Q: Which surface of the target does this nanobody cover? The target is a PPC domain-containing protein from a Candidatus Diapherotrites archaeon, possibly just one domain of it.

Target sequence: MEKQLVISFSDGEDVLAGIKEAVKQHDVDLARFRSADGCLKDFELISDDYKDLKGVPEEHFVDKVSGRVLKQKDENYSVDLHLTLLKKVASKTNPVSGELRKGLASGELTFILTLSSLKSMIH

Starting nanobody: QVQLVESGGGLVQAGGSLRLSCAVSGRTRSVNFYGWFRQAPGKEREFVAGIVRNHDRTYVADSAKGRFTISRDNAKNSVYLQMDSLKPEDTALYYCAAAKFFILDDPSYEGTYSYWGQGTQVTVSS

The two are predicted to dock like this:
């Protein structure tokens, strides 16, 4: 049975930094994004179909999430977080999709990740 | 930084009840899960009960099911463990613990908890 890690953010918390912290704390080699619920603000994306989106202040609802967190050789973690976002306060918008470069939680934002394995502390 | 201070431990006769309290201070909004653990002399520390900060979801270890109830009061930054039908086997040092991130349906992993209290002793006499 795969374990699920719950990562919850309060308004204004740094999403990528928090995800790295959570996976590192659990000493997991590989975690995969399964779902997200909530919004982002003040974010930057490397767009799938467009040039980088920088300095996007407006709140966007997280529609889809995919990707993974991988432990590197030097004990660093790489986060590949692909998002599909919908602008929350527009009556008609096209989704924007891409790899998250930075962004803040807007209100409560929760991610669920599945862990490939859970390691215990050795003492 | 989060600080946890347990209270309410003591000596009680078998069949009795105690209510443990855990006062949480500091950056309390960074905590999303609370747990109670216990350690009897010569044994490894074990999970007793846990609660999500912003939902009503709770977890109770099999050894304590039906006897122990965990609750919280976020306005007072406090977590409680109501222990009923106490047995001599419940004698242990009880620790409150807090986590920023948690494993759904597996709250027993101690590595999840970044903050721990110093413990409060519960002694159940026969």
């Amino acid at each position: 049975m795969e374990k699920q890690l719950v990562i919850s953010f309060s308004d204004g918390e740094d999403v990528l930094a928090g995800i790295k912290e959570a996976v590192k704390q659990h000493d997991v080699d590989l975690a995969r994004f399964r779902s997200a619920d909530g919004c982002l603000k003040d974010f930057e994306l490397i767009s799938d179909d467009y040039k980088d989106l920088k300095g996007v202040p407006e709140e966007h609802f997280v529609d889809k999430v995919s990707g993974r967190v991988l432990k590197q050789k030097d004990e660093n973690y790489s986060v590949d977080l692909h998002l599909t976002l919908l602008k929350k306060v527009a009556s008609k918008t096209n989704p924007v999709s891409g790899e998250l470069r930075k962004g803040l939680a807007s209100g409560e934002l929760t991610f669920i990740l599945t862990l490939s394995s859970l390691k215990s502390m050795i003492h | 930084q989060v600080q946890l201070v347990e209270s309410g431990g003591g000596l009680v006769q078998a069949g009795g009840s105690l209510r443990l309290s855990c006062a949480v201070s500091g950056r309390t909004r960074s905590v999303n899960f609370y747990g109670w653990f216990r350690q009897a002399p010569g044994k490894e520390r074990e999970f007793v009960a846990g609660i999500v900060r912003n939902h009503d979801r709770t977890y109770v270890a099999d050894s304590a099911k039906g006897r122990f109830t965990i609750s919280r009061d976020n306005a007072k930054n406090s977590v409680y463990l109501q222990m009923d039908s106490l047995k001599p086997e419940d004698t242990a040092l009880y620790y409150c613990a807090a986590a920023k991130f948690f494993i759904l349906d597996d709250p027993s992993y101690e590595g999840t908890y970044s903050y721990w209290g110093q413990g409060t002793q519960v002694t159940v006499s026969s």

A: It covers a strand near the target's N terminus and a neighbouring helix, mostly with CDR3. Numbering runs sequentially along each chain, with no antibody scheme. Binder F102 and L104 pair their backbones with target V6 and Q4 on the strand, while binder F101 and I103 lie between strand and helix. Binder G111, T112 and S114 hydrogen-bond to target Q25 on the helix. Salt bridges join binder K100 to target E13 and E21, and binder D106 to target K3. All structures and binding changes here are computed, not measured.

Q: What does F101Y in CDR3 do?

A: Computed binding goes up, and this mutant becomes the incumbent. The phenylalanine rests against target I7, E21 and A22. Tyrosine keeps that packing and adds a hydrogen bond to E21, while binder Y109 gains contact with target M121. A ring with a polar tip probably suits a site where hydrophobic residues border an acid.

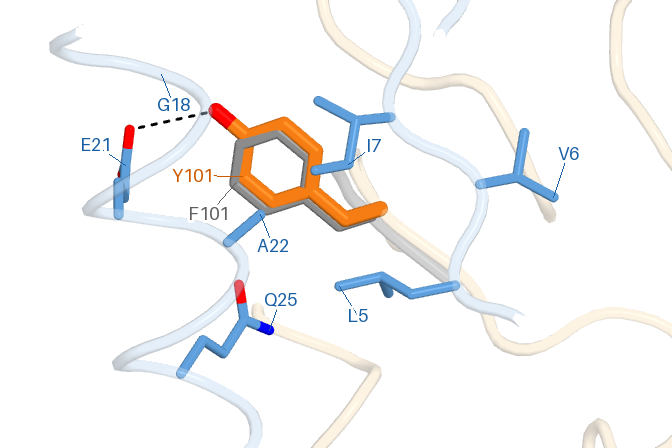
F101Y, with the old side chain in gray, the new one in orange, and target residues including I7, E21 and A22 in blue. The close-ups each come from a single predicted structure, whose polar contacts are dashed; only those that persist from model to model count as bonds in the text.

Q: How about Y109R with T112N, both in CDR3?

A: Computed binding goes down sharply. In the incumbent, Y109 lies against target H26 and M121, and T112 hydrogen-bonds to target Q25 and H26. The mutant cannot be placed reliably on the target, so its contacts are unknown. Both mutations may disturb the fit around H26, but their effects cannot be separated.

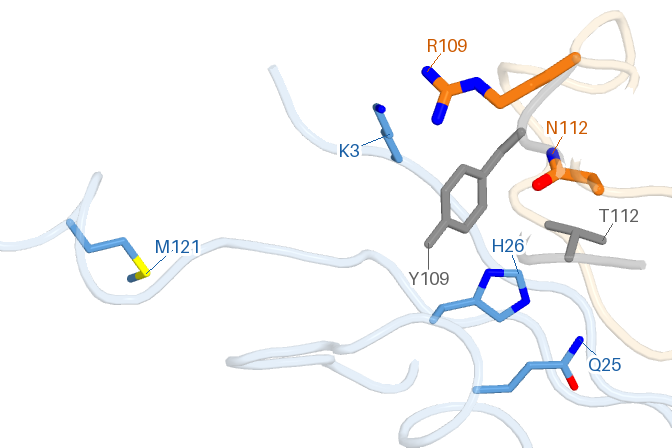
Y109R and T112N, with target K3, Q25, H26 and M121.

Q: And K100H, earlier in that loop?

A: It lowers computed binding. The lysine forms a salt bridge with target E13, whereas histidine, shorter and mostly neutral, finds no lasting partner. Binder Y101 also loses its packing and hydrogen bond with target E21 and picks up Q25 and H26. The lysine may therefore both supply a charge and help position its neighbour.

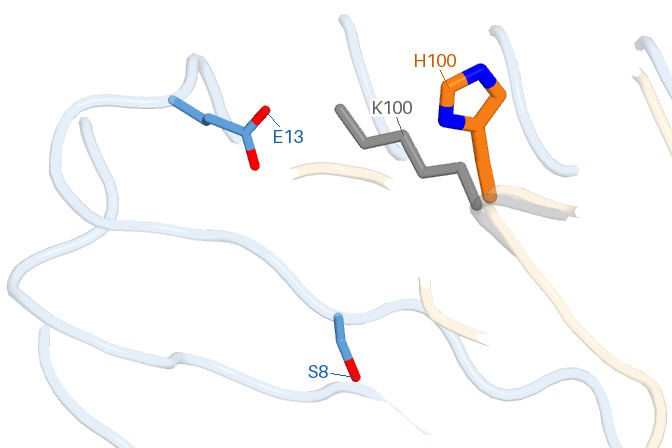
K100H, with target S8 and E13.

Q: What happens with A99I, near the start of CDR3?

A: There is a large drop in computed binding. The alanine has no stable contact with the target, and the mutant has no dependable binding geometry, so contacts do not explain this. A bulky, branched side chain might crowd the base of the loop.

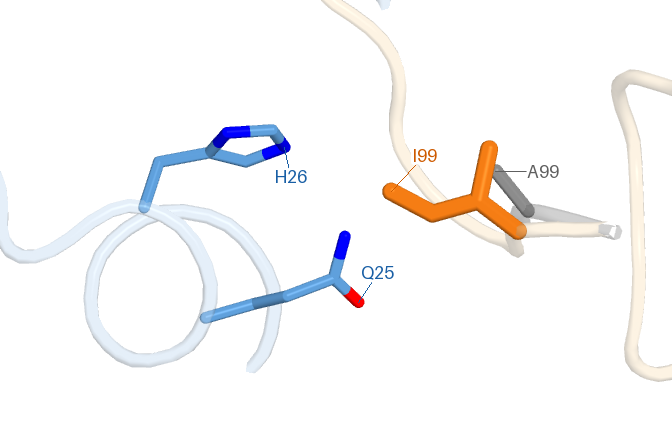
A99I, with target Q25 and H26.

Q: What about I103S, in the middle of CDR3?

A: Computed binding falls steeply. The isoleucine sits against target K3 and H26, spanning strand and helix, and with serine no convincing complex emerges. A small polar side chain probably cannot fill that space.

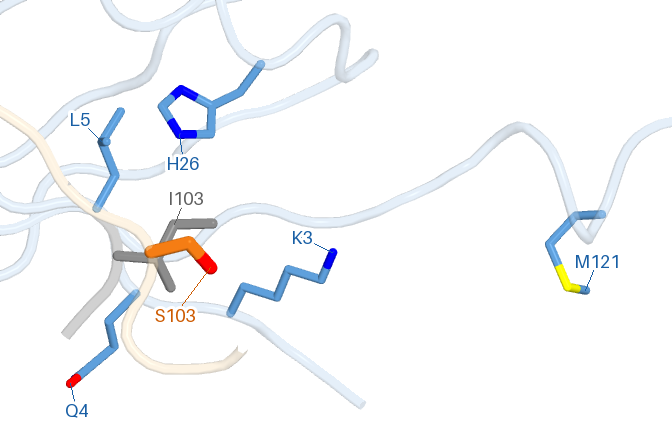
I103S, with target residues including K3, L5 and H26.

Q: How do F102V and T112V fare together in CDR3?

A: They send computed binding far down. F102 pairs its backbone with target V6 and also packs against it, while T112 bonds to target Q25 and H26. The mutant's placement is uncertain. Valine lacks both the broad ring of phenylalanine and the hydroxyl of threonine, and either loss could matter.

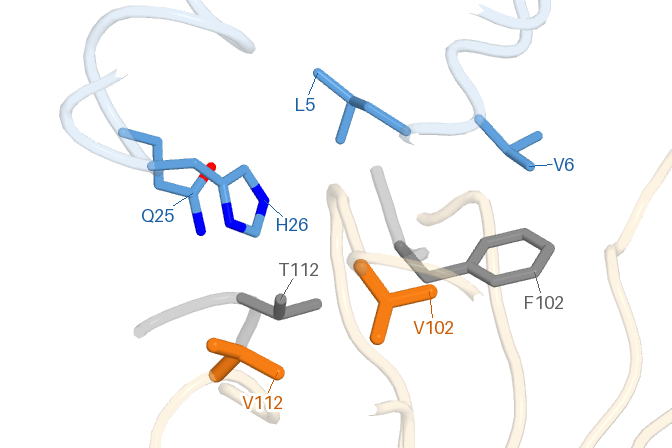
F102V and T112V, with target L5, V6, Q25 and H26.

Q: And the adjacent CDR3 mutations K100L and Y101V?

A: Computed binding goes down a long way, and no trustworthy pose remains. Leucine cannot reproduce the lysine's salt bridge to target E13. Valine has neither the ring that covers target I7, E21 and A22 nor a hydroxyl for E21. The charge loss echoes K100H, though this pair does not reveal each mutation's share.

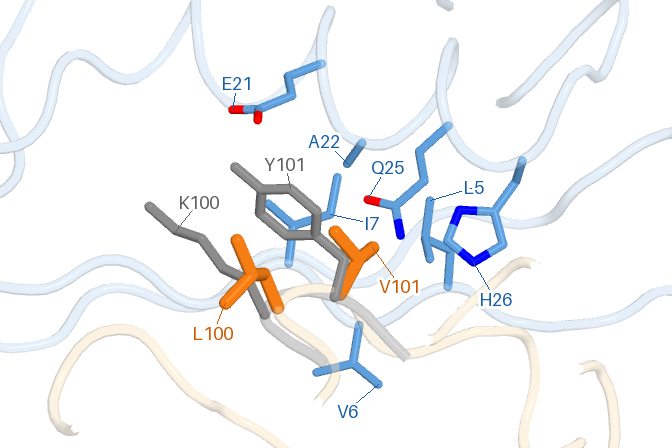
K100L and Y101V laid onto the earlier design's pose, with target residues including I7, E21 and A22.

Q: What comes of F102I with L104H, in the same loop?

A: The result is a steep fall in computed binding. In the incumbent, these positions make the backbone hydrogen bonds to target V6 and Q4, and both touch V6. The mutant's contacts cannot be read with confidence. Backbone bonds need no particular side chain in principle, but the pairing may rely on well-fitted hydrophobic groups around it.

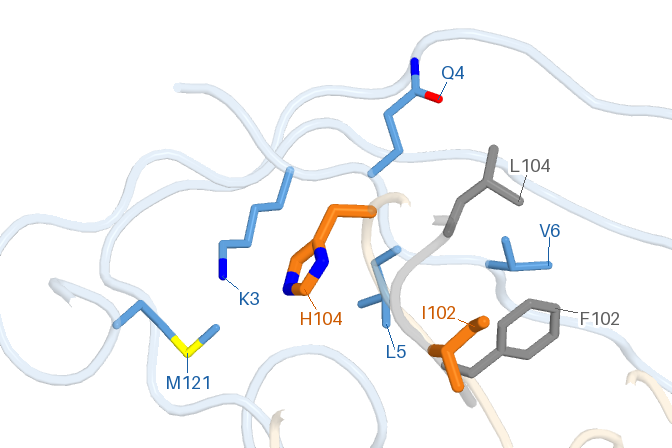
F102I and L104H laid onto the earlier design's pose, with target residues including Q4, L5 and V6.

Q: What does T112Q do by itself in CDR3?

A: Computed binding drops heavily. The threonine bonds to target Q25 through its backbone and also to H26, while the glutamine mutant has no reliable placement. Glutamine can form hydrogen bonds too, so the compact shape of threonine seems to count. This also makes position 112 a plausible contributor in the earlier pairs containing T112N and T112V.

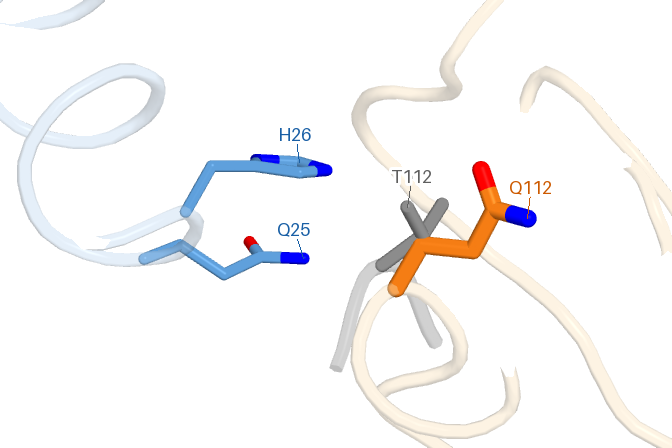
T112Q, with target Q25 and H26.

Q: How about N32K in CDR1 with Y109H in CDR3?

A: Down goes computed binding, by a wide margin. N32 only grazes target S8, and Y109 leans on target H26 and M121. With no credible complex for the mutant, neither mutation can be singled out. As with Y109R, the tyrosine's importance is obscured by an accompanying change.

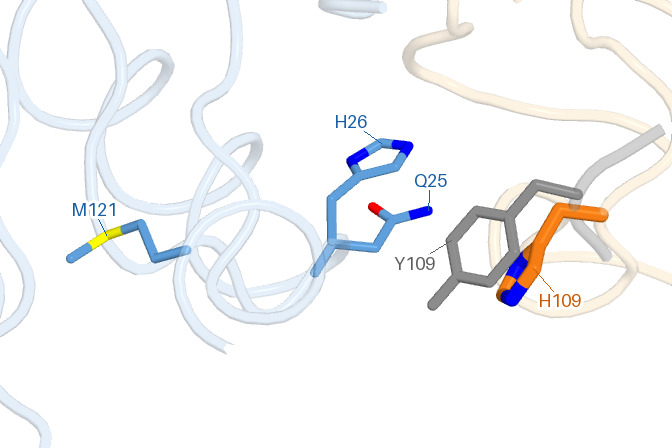
Y109H, with target Q25, H26 and M121.

Q: And G111L in CDR3?

A: Computed binding goes down. Leucine keeps the backbone hydrogen bond that glycine makes to target Q25, but adds no packing. Meanwhile binder K100 switches its salt bridge from target E13 to E21. The added side chain may nudge the loop into a less favorable shape.

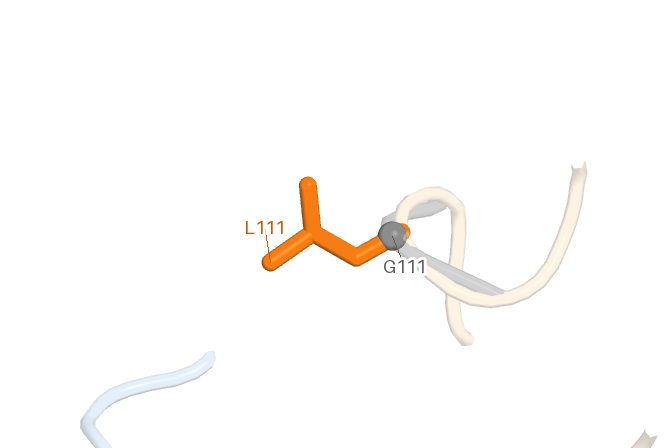
G111L, with no target residue close enough to be drawn.

Q: What about Y101E in CDR3?

A: This mutation cuts computed binding severely. The tyrosine packs against target I7, E21 and A22 and hydrogen-bonds to E21, whereas the glutamate mutant cannot be positioned with confidence. It probably suffers both from losing the ring and from bringing a negative charge near E21.

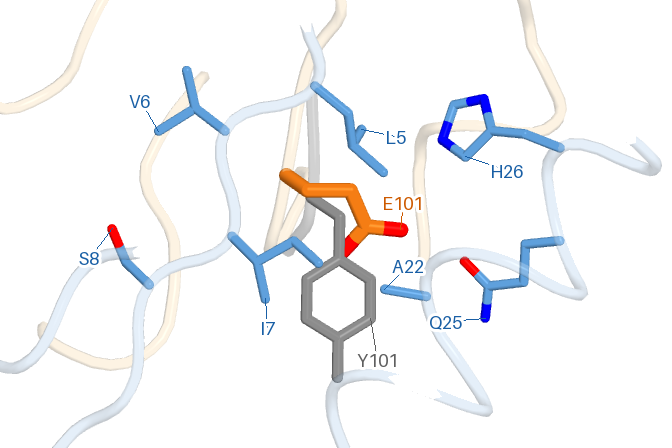
Y101E, with target residues including I7, A22 and Q25.

Q: What is the effect of I103H with Y113S, both in CDR3?

A: Computed binding ends up far lower. I103 fits against target K3 and H26, Y113 just brushes target Q25, and the mutant's pose is unresolved. A polar replacement at 103 faring poorly would agree with I103S, but removing the ring at 113 could also unsettle the loop.

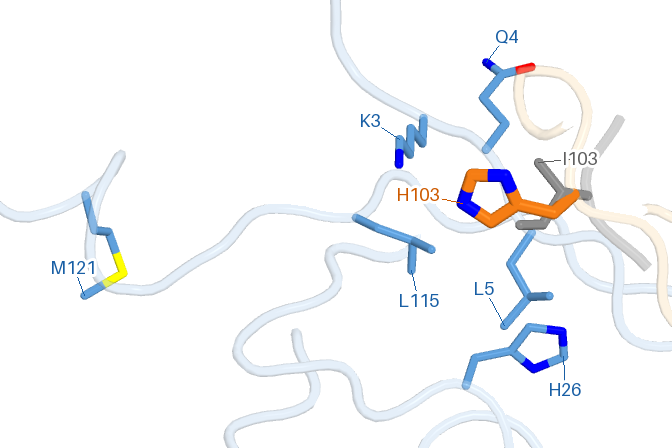
I103H, with target residues including K3, H26 and L115.

Q: And Y34M in CDR1 with R57I in CDR2?

A: Computed binding goes up, so both mutations join F101Y in the incumbent. Neither position holds a steady contact with the target before or after, and binder Y109 loses its contact with target M121, so the contacts do not explain the gain. An effect on the binder's own loops is possible, from either mutation or both.

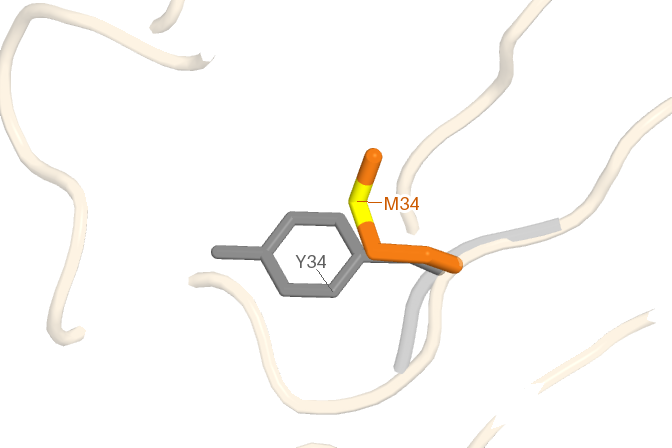
Y34M, with no target residue close enough to be drawn.

Q: What does R29N do in CDR1?

A: Computed binding stays about level, and the incumbent keeps R29. The arginine skims target S10, while the asparagine mutant makes a backbone hydrogen bond to it. A bond at the edge of the interface may do little more than replace one with water.

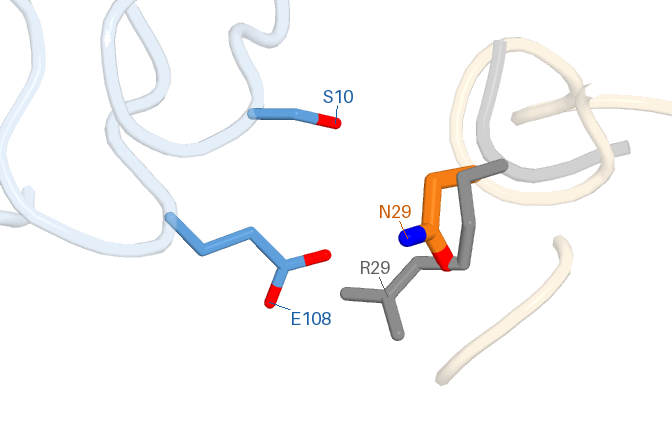
R29N, with target S10 and E108.

Q: How about N32S, also in CDR1?

A: It takes computed binding sharply down. The asparagine's faint contact with target S8 disappears with serine, and binder Y109 gains contact with target S120. Such small changes hardly account for the drop. N32 may instead support the binder's loop structure, which would also fit the result for the pair containing N32K.

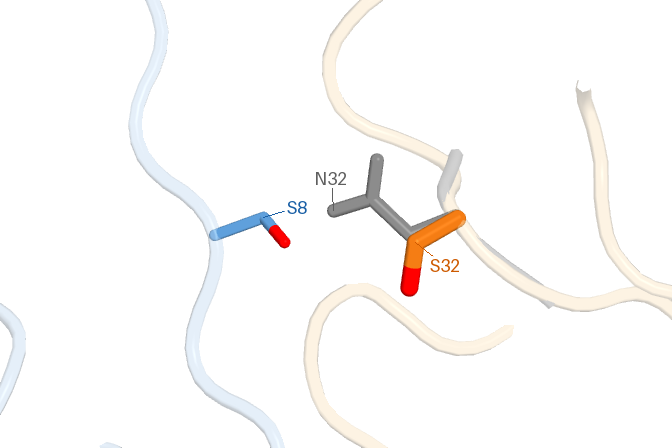
N32S, with target S8.

Q: Which design comes out best overall?

A: The incumbent carrying Y34M, R57I and F101Y. Its computed binding is far above that of the starting nanobody, and its interface is predicted with moderate confidence.

Final sequence: QVQLVESGGGLVQAGGSLRLSCAVSGRTRSVNFMGWFRQAPGKEREFVAGIVRNHDITYVADSAKGRFTISRDNAKNSVYLQMDSLKPEDTALYYCAAAKYFILDDPSYEGTYSYWGQGTQVTVSS

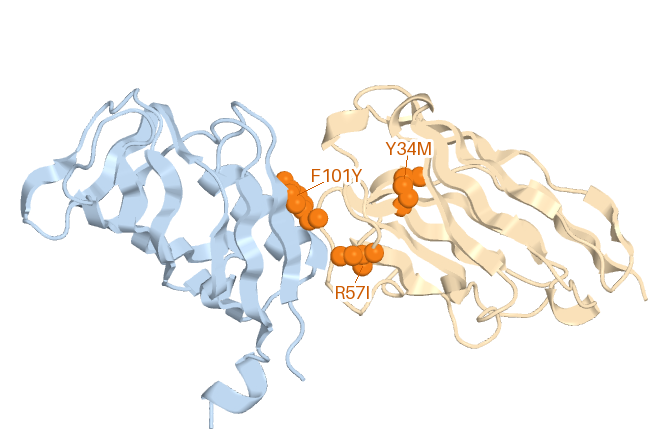
The whole final complex, with the target in pale blue, the binder in pale orange, and the side chains of Y34M, R57I and F101Y as orange spheres.

Q: So what does this target want from a binder?

A: The predictions favor a CDR3 that pairs with the target strand at Q4 and V6 while gripping the adjacent helix. At binder position 101 they favor an aromatic ring over target I7 and A22, preferably tyrosine, which also bonds to E21. They prefer lysine at binder 100 for target E13, hydrophobic isoleucine at 103 against target K3 and H26, compact threonine at 112 beside target Q25 and H26, and glycine over leucine at 111.

Binder F102, L104 and Y109 look worth keeping, though they change only in paired mutations, and the salt bridge from binder D106 to target K3 is untested. Away from the main contacts, the predictions favor keeping binder N32 and A99 and taking M34 and I57 together. The changes to avoid in the binder are an acid at 101, loss of the charge at 100, a small polar residue at 103, and extra bulk at 99, 111 or 112.